# Nanobody replacements against a DUF5348 protein

The target is a DUF5348 domain-containing protein from Bacillaceae.

Target sequence: MKHEWFPMSYHKEYGCWLLVKDDCGYPMHCGESFLLCIDGDRGVPCRLELGRQWYVVVGSEGVKLNLRTNEIYNIAI

Starting nanobody, numbered sequentially: QLQLVESGGGLVQAGGSMRLSCAASRNSAIVRMGWHRQAPGKQRELVAKIVLGLITYADSVKGRFTISRDNTKNTVYLQMNSLKVEDTAVYYCAARYIGSKELYWGQGTQVTVSS

Computed backbone of the complex, before any changes:
């Protein structure tokens, strides 16, 4: 099964992550869930959250992974 | 109100180089900035764009043109090298803001490449 991946990029001046679709930027909010691409067409289910820094909560085990705001991630909604 | 001001156009000999600039009015919510061009009698076409750090080039300019952005000035640049006569066109800056689907356009700047 092939997912449609979209870039998720941090907008420093606006202070949030944006989903990039069709060259438009849509704000992502805490509590939103998506697949985070790890390799090719494989992704892990996760949820976006903000503590001291941005992170995702991954899978049923609830592993926290910090996001780097200078990095572009690929996600599927 | 958003205003986009292009500069840097003019006449250049084939094989030469030129740098275009586009400054946006003070607004920190820009998602996408880029360049399009329109040759006489042709449709306006994408040249290069930056969408939150993701860069796309038209096939016809890959390897010759470089788009970059100055994060502190809301300014985008197009460095054009190895220019060809077929690059002759009016070059337009275009921008898109967070939450909007609409492109905002500059007035355009003429680039003329002579043989």
């Amino acid at each position: 099964m092939k997912h449609e991946w979209f870039p998720m990029s941090y907008h420093k001046e606006y202070g949030c992550w944006l989903l990039v679709k069709d060259d438009c930027g849509y704000p992502m909010h805490c509590g939103e869930s998506f697949l985070l691409c790890i390799d090719g067409d494989r992704g892990v289910p996760c949820r976006l959250e903000l503590g001291r820094q941005w992170y995702v909560v991954v899978g049923s085990e609830g592993v926290k992974l910090n996001l780097r705001t200078n990095e572009i991630y690929n996600i599927a909604i | 109100q958003l205003q986009l001001v292009e500069s840097g156009g003019g006449l250049v000999q084939a094989g030469g180089s030129m740098r275009l600039s586009c400054a946006a009015s003070r607004n920190s919510a820009i998602v996408r900035m880029g360049w399009h061009r329109q040759a006489p009698g042709k449709q306006r076409e994408l040249v290069a764009k930056i969408v939150l750090g993701l860069i796309t080039y038209a096939d016809s300019v890959k390897g010759r043109f470089t788009i970059s952005r100055d994060n502190t000035k809301n300014t985008v640049y197009l460095q054009m090298n190895s220019l060809k006569v077929e690059d002759t066109a009016v070059y337009y800056c275009a921008a898109r803001y967070i939450g909007s689907k609409e492109l905002y356009w500059g007035q355009g700047t003429q680039v003329t490449v002579s043989s």

All structures and binding changes here are computed, and none has been checked by measurement.

## 1. S28L

Does S28L in the binder's CDR1 weaken binding?

Yes, it is predicted to. Ser28 rests against target Glu13, whereas the leucine mutant has no reliable bound structure. A larger, nonpolar side chain may sit poorly beside this acidic loop residue.

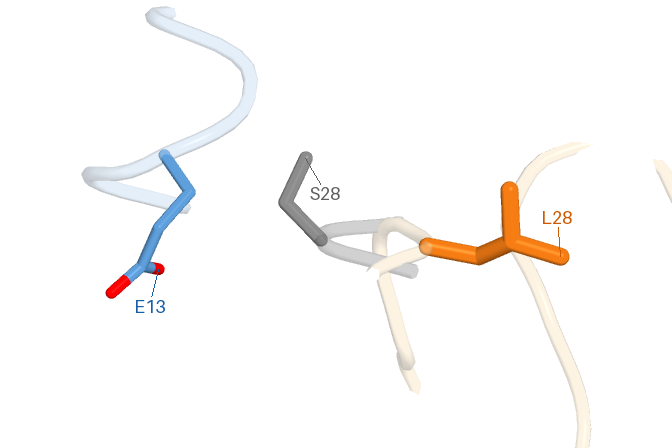
S28L overlaid on the parent's pose near target Glu13, with the old side chain gray, the new one orange and the target blue. Each close-up shows one of several predicted models, with close polar atoms joined by dashes; the description keeps to bonds found in a majority of the models.

## 2. V51K

Does V51K in CDR2 make the nanobody bind better?

No, it is predicted to bind far worse. Val51 contacts target Val20 and Asp23, and with lysine the binder cannot be placed with confidence. Although lysine could in principle pair with Asp23, this spot seems to prefer a compact hydrocarbon.

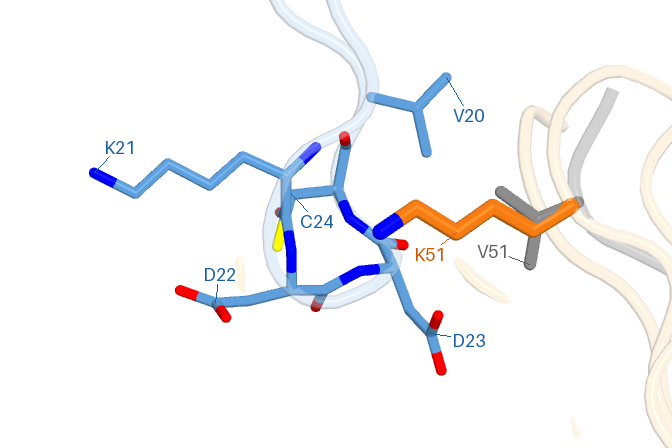
V51K overlaid on the parent's pose, with target Val20 through Cys24.

## 3. L52V

What happens to binding if L52V is introduced in CDR2?

Predicted binding increases. Leu52 lies against target Ser9, His11, Leu18 and Val20. Valine keeps the Ser9 and Leu18 contacts and the backbone hydrogen bond to Ser9, while binder Val31 now reaches Leu18. The shorter side chain may let the loops settle better onto the target's strands. L52V joins the parent sequence, the best design so far, from which each mutant is made.

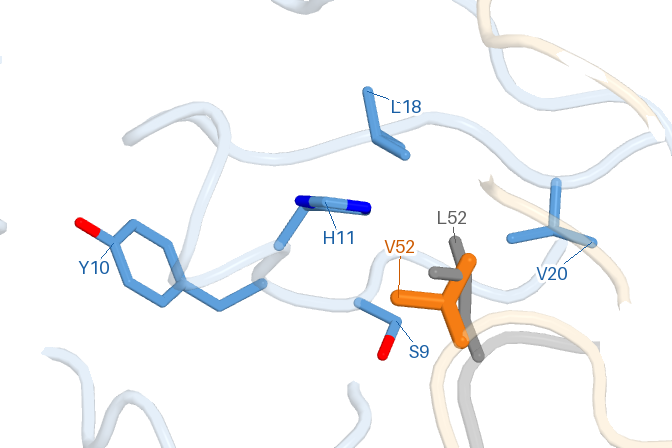
L52V with target Ser9, Tyr10, His11, Leu18 and Val20.

## 4. V51D and K101N

Would V51D with K101N be worth keeping?

No, modelled binding declines sharply. In the parent, Val51 touches target Asp23 and CDR3 Lys101 touches target Cys24; the mutant's placement is uncertain. Repulsion between the new aspartate and Asp23 is plausible, but the two replacements' effects cannot be separated.

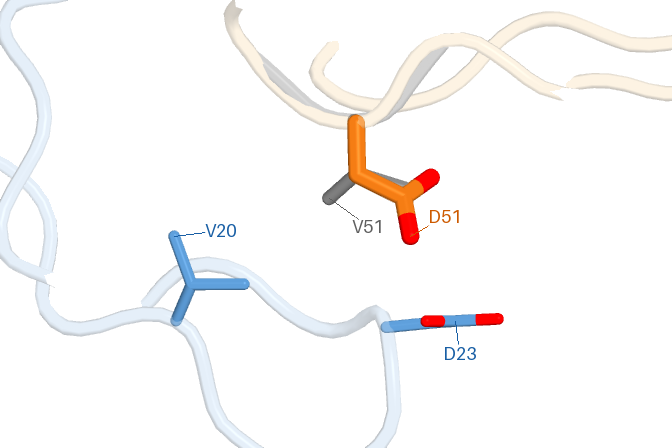
V51D overlaid on the parent's pose, with target Val20 and Asp23.

## 5. K49R

Suppose K49R were present in CDR2. Would the nanobody be a poorer binder?

No, it is expected to be about as good. Arginine preserves lysine's contact and salt bridge with target Asp23, so either positive side chain appears to serve. Binder Arg32 and Arg96 also gain salt bridges to Asp23, without a net benefit. Lys49 stays.

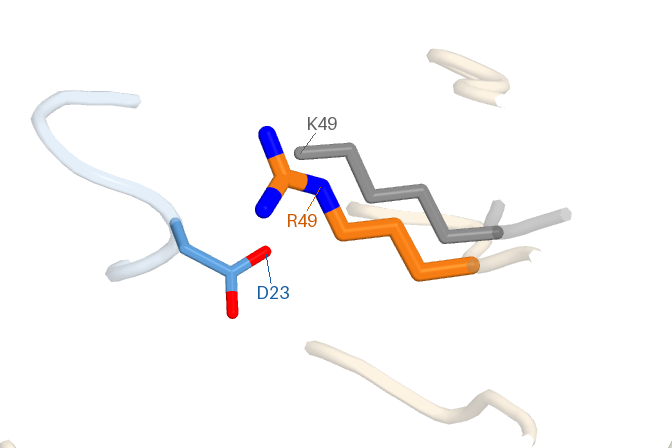
K49R beside target Asp23.

## 6. I98Q

Does I98Q in CDR3 weaken binding?

Yes, according to the prediction. Ile98 nestles among target His11, Tyr14, Leu18 and Pro27. Glutamine keeps only Tyr14 and adds a hydrogen bond to the target's Gly25 backbone, while binder Gly99 loses its own bond there. A polar amide probably fills this largely nonpolar patch less well.

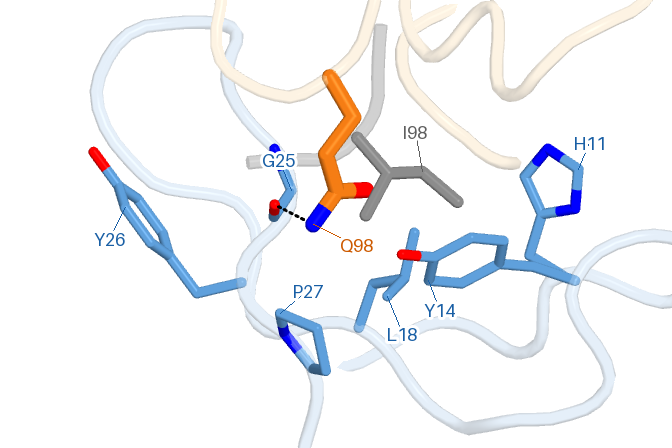
I98Q with target His11, Tyr14, Leu18, Gly25 and Pro27.

## 7. S28A and V51Y

Do S28A and V51Y together improve binding?

No, computed binding is far worse. Ser28 only grazes target His11, Glu13 and Tyr14 in the parent, and Val51 meets target Asp23. No dependable complex emerges for the mutant. Tyrosine may be too bulky at position 51, though Ala28 could also contribute.

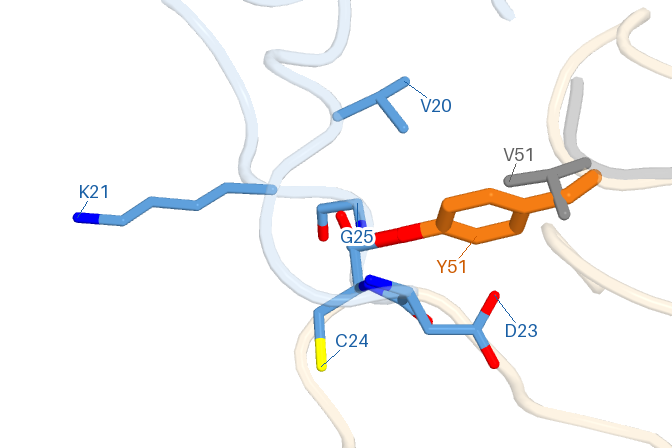
V51Y with target Val20, Lys21, Asp23, Cys24 and Gly25.

## 8. V31A

What happens to binding with V31A in CDR1?

Predicted binding increases greatly. Val31 presses on target Leu18, while alanine just brushes Leu18 and Gly25. Meanwhile, binder Arg32 gains a contact and salt bridge with target Asp23, and binder Val51 reaches target Val20. Trimming the side chain may relieve crowding and let its neighbours fit better. V31A enters the parent sequence.

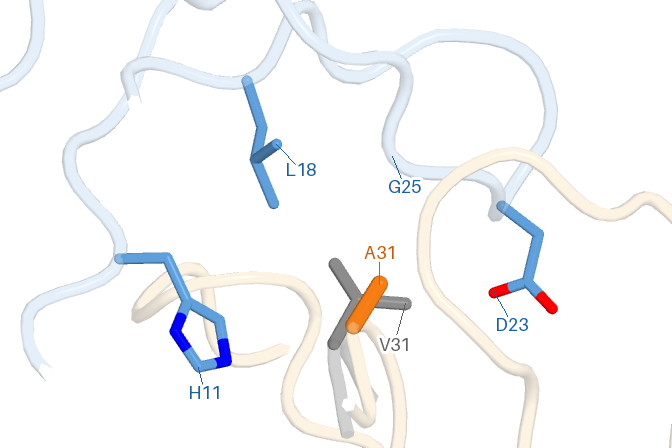
V31A with target His11, Leu18, Asp23 and Gly25.

## 9. R32A

If R32A were adopted in CDR1, would it be worth keeping?

Not especially; predicted binding hardly changes. Alanine gives up arginine's salt bridge and most of its contact with target Asp23, and binder Arg96 loses its bridge too. These pairings seem dispensable, perhaps because binder Lys49 also offers a positive charge there. The parent sequence retains Arg32.

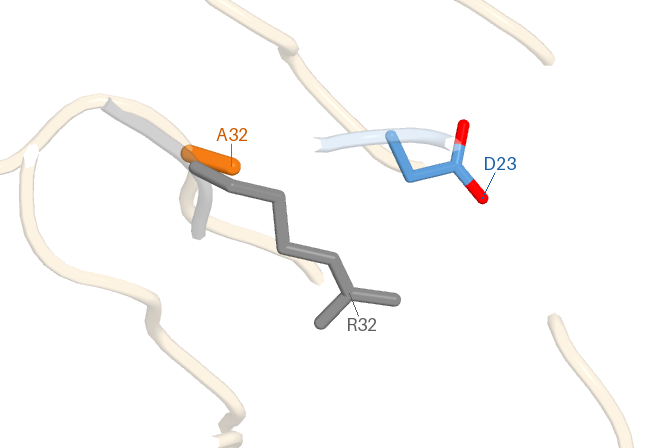
R32A beside target Asp23.

## 10. V51I and G53Q

Suppose CDR2 carried V51I and G53Q. Would this be a poorer binder?

No, it is predicted to be a better one. Ile51 keeps valine's contacts with target Val20 and Asp23 and adds Cys24. Where Gly53 only skims target Ile72, Gln53 hydrogen-bonds to target Ser9 through both backbone and side chain, and to the backbones of target Tyr10 and Thr69. Binder Val52 gains target Tyr10 but loses its Ser9 bond and Val20 contact.

Both the added packing and the amide's hydrogen bonds may help, but neither replacement is tested alone. Both pass into the parent sequence.

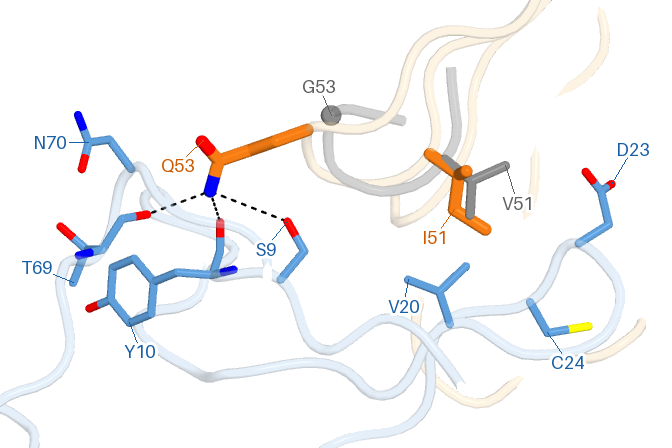
V51I and G53Q with target Ser9, Tyr10, Val20, Asp23, Cys24 and Thr69.

## 11. R32Y and I98K

Do R32Y and I98K weaken binding?

Yes, predicted binding falls steeply. Tyr32 still touches target Asp23, but the salt bridges from binder positions 32 and 96 disappear. Lys98 keeps target Tyr14 and Leu18 while losing His11 and Pro27. Since R32A sheds the same bridges harmlessly, a charge in the nonpolar patch is a reasonable suspect, although tyrosine's bulk cannot be excluded.

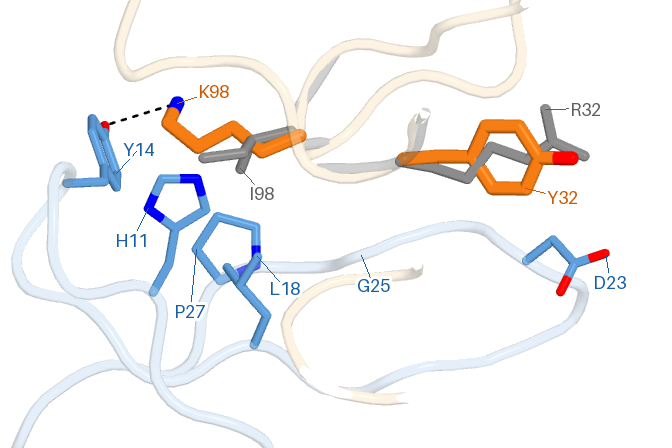
R32Y and I98K with target His11, Tyr14, Leu18, Asp23 and Pro27.

## 12. A29G

Does A29G in CDR1 make the nanobody bind better?

No, modelled binding stays about the same. Alanine and glycine both make only glancing contact with target Tyr14, suggesting that the methyl group contributes little. Ala29 remains.

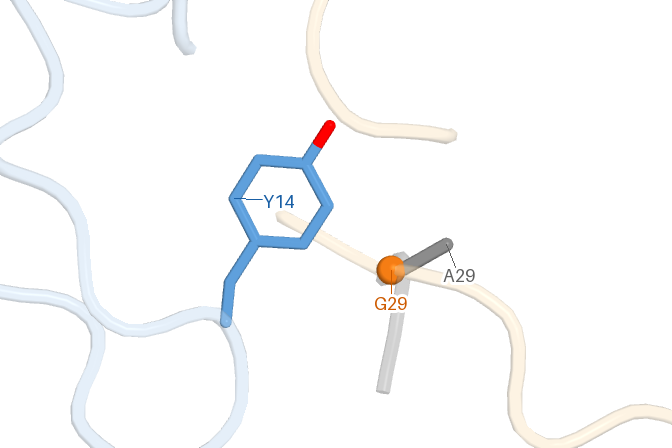
A29G beside target Tyr14.

## 13. I51L

What happens to binding if I51L is introduced?

It is expected to hold roughly steady. Leucine keeps isoleucine's contacts with target Val20 and Asp23 but drops Cys24. Aliphatic character apparently matters more here than exact branching. The parent sequence keeps Ile51.

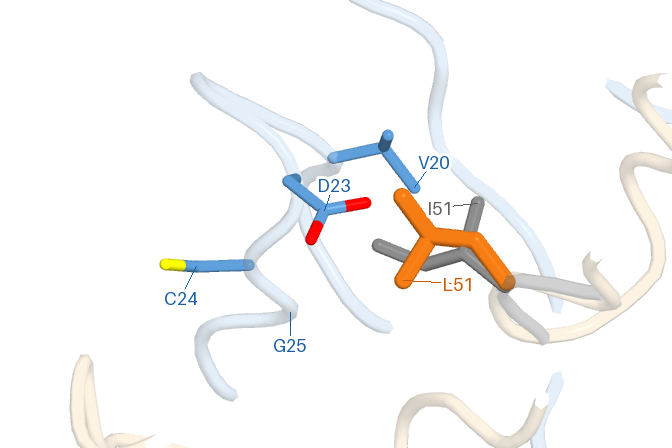
I51L with target Val20, Asp23, Cys24 and Gly25.

## 14. I30S

Would I30S in CDR1 be worth adopting?

No, computed binding declines greatly. Ile30 makes a backbone hydrogen bond to target His11, whereas Ser30 leans on target Tyr14 instead. Binder Val52, Arg96 and Ile98 each lose an interaction, although binder Asn71 gains a hydrogen bond to target Glu13. Losses across all three loops suggest that isoleucine helps hold the binding surface in shape.

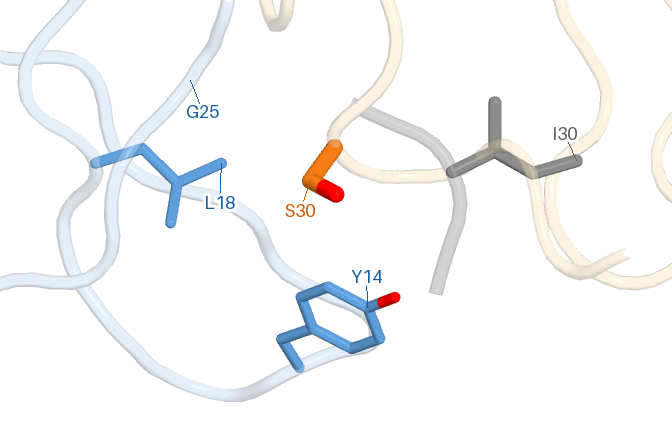
I30S with target Tyr14, Leu18 and Gly25.

## 15. S28I

Suppose S28I were present. Would the nanobody become a poorer binder?

Yes, a far poorer one is predicted. Ser28 lies at the fringe of target His11, Glu13 and Tyr14, and the mutant cannot be reliably positioned. Such light contacts do not explain the loss, but it echoes S28L and suggests that large nonpolar residues fit badly here.

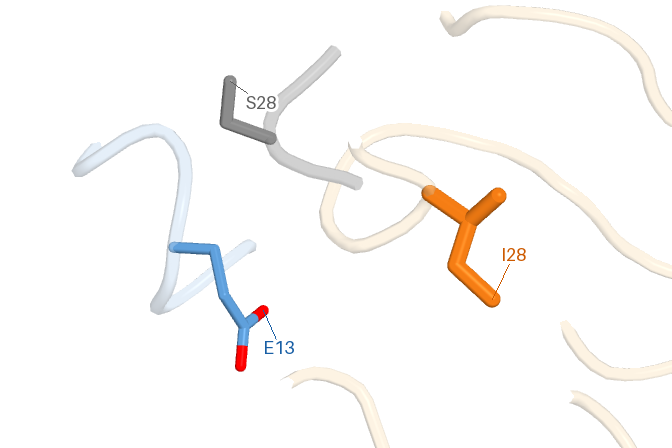
S28I overlaid on the parent's pose near target Glu13.

## 16. V52W

Does V52W weaken binding?

Yes, severely in the prediction. Val52 fits against target Ser9, Tyr10, His11 and Leu18, while tryptophan leaves the bound arrangement uncertain. Given that valine also outperforms leucine, space here is probably limited.

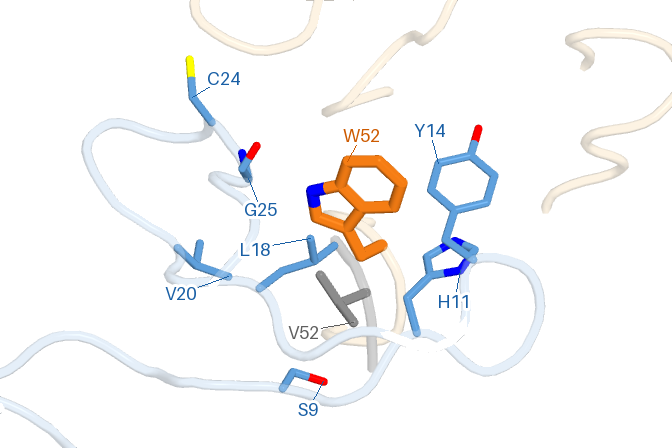
V52W with target Ser9, His11, Tyr14, Leu18 and Val20.

## What the target wants from a binder

The best design carries V31A, V51I, L52V and G53Q. It is predicted to bind far better than the start, with a confidently modelled interface.

Final sequence: QLQLVESGGGLVQAGGSMRLSCAASRNSAIARMGWHRQAPGKQRELVAKIIVQLITYADSVKGRFTISRDNTKNTVYLQMNSLKVEDTAVYYCAARYIGSKELYWGQGTQVTVSS

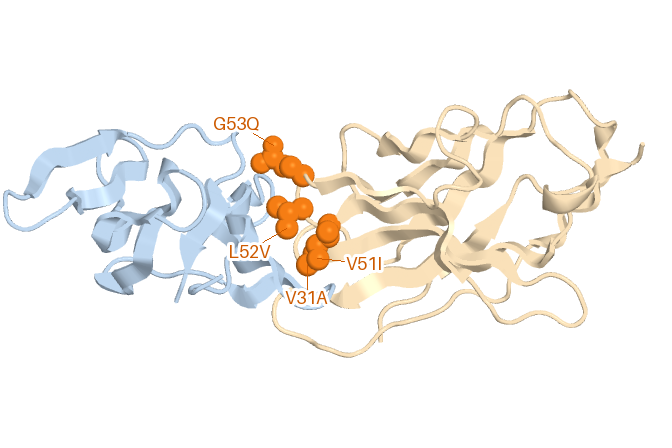
The final complex, with the target pale blue, the binder pale orange and side chains that differ from the start as orange spheres.

The predictions favor modestly sized nonpolar residues against the target's strands: alanine at binder position 31, valine at 52, and isoleucine or leucine at 51. Binder Ile98 covers target His11, Tyr14, Leu18 and Pro27, while binder Leu54 meets target Pro7 and Ile72.

They also favor keeping Ile30, whose backbone bonds to target His11, and Gln53, which links target Ser9, Tyr10 and Thr69, though its benefit is seen only together with V51I. Binder Gly99 pairs with the target's Gly25 backbone. Positive side chains at binder positions 32, 49 and 96 surround target Asp23, but not every salt bridge appears necessary.

The predictions argue against large nonpolar residues at binder position 28, serine at 30, lysine at 51, tryptophan at 52 and glutamine at 98. Aspartate or tyrosine at 51 and lysine at 98 also look unfavorable, on the weaker evidence of paired replacements.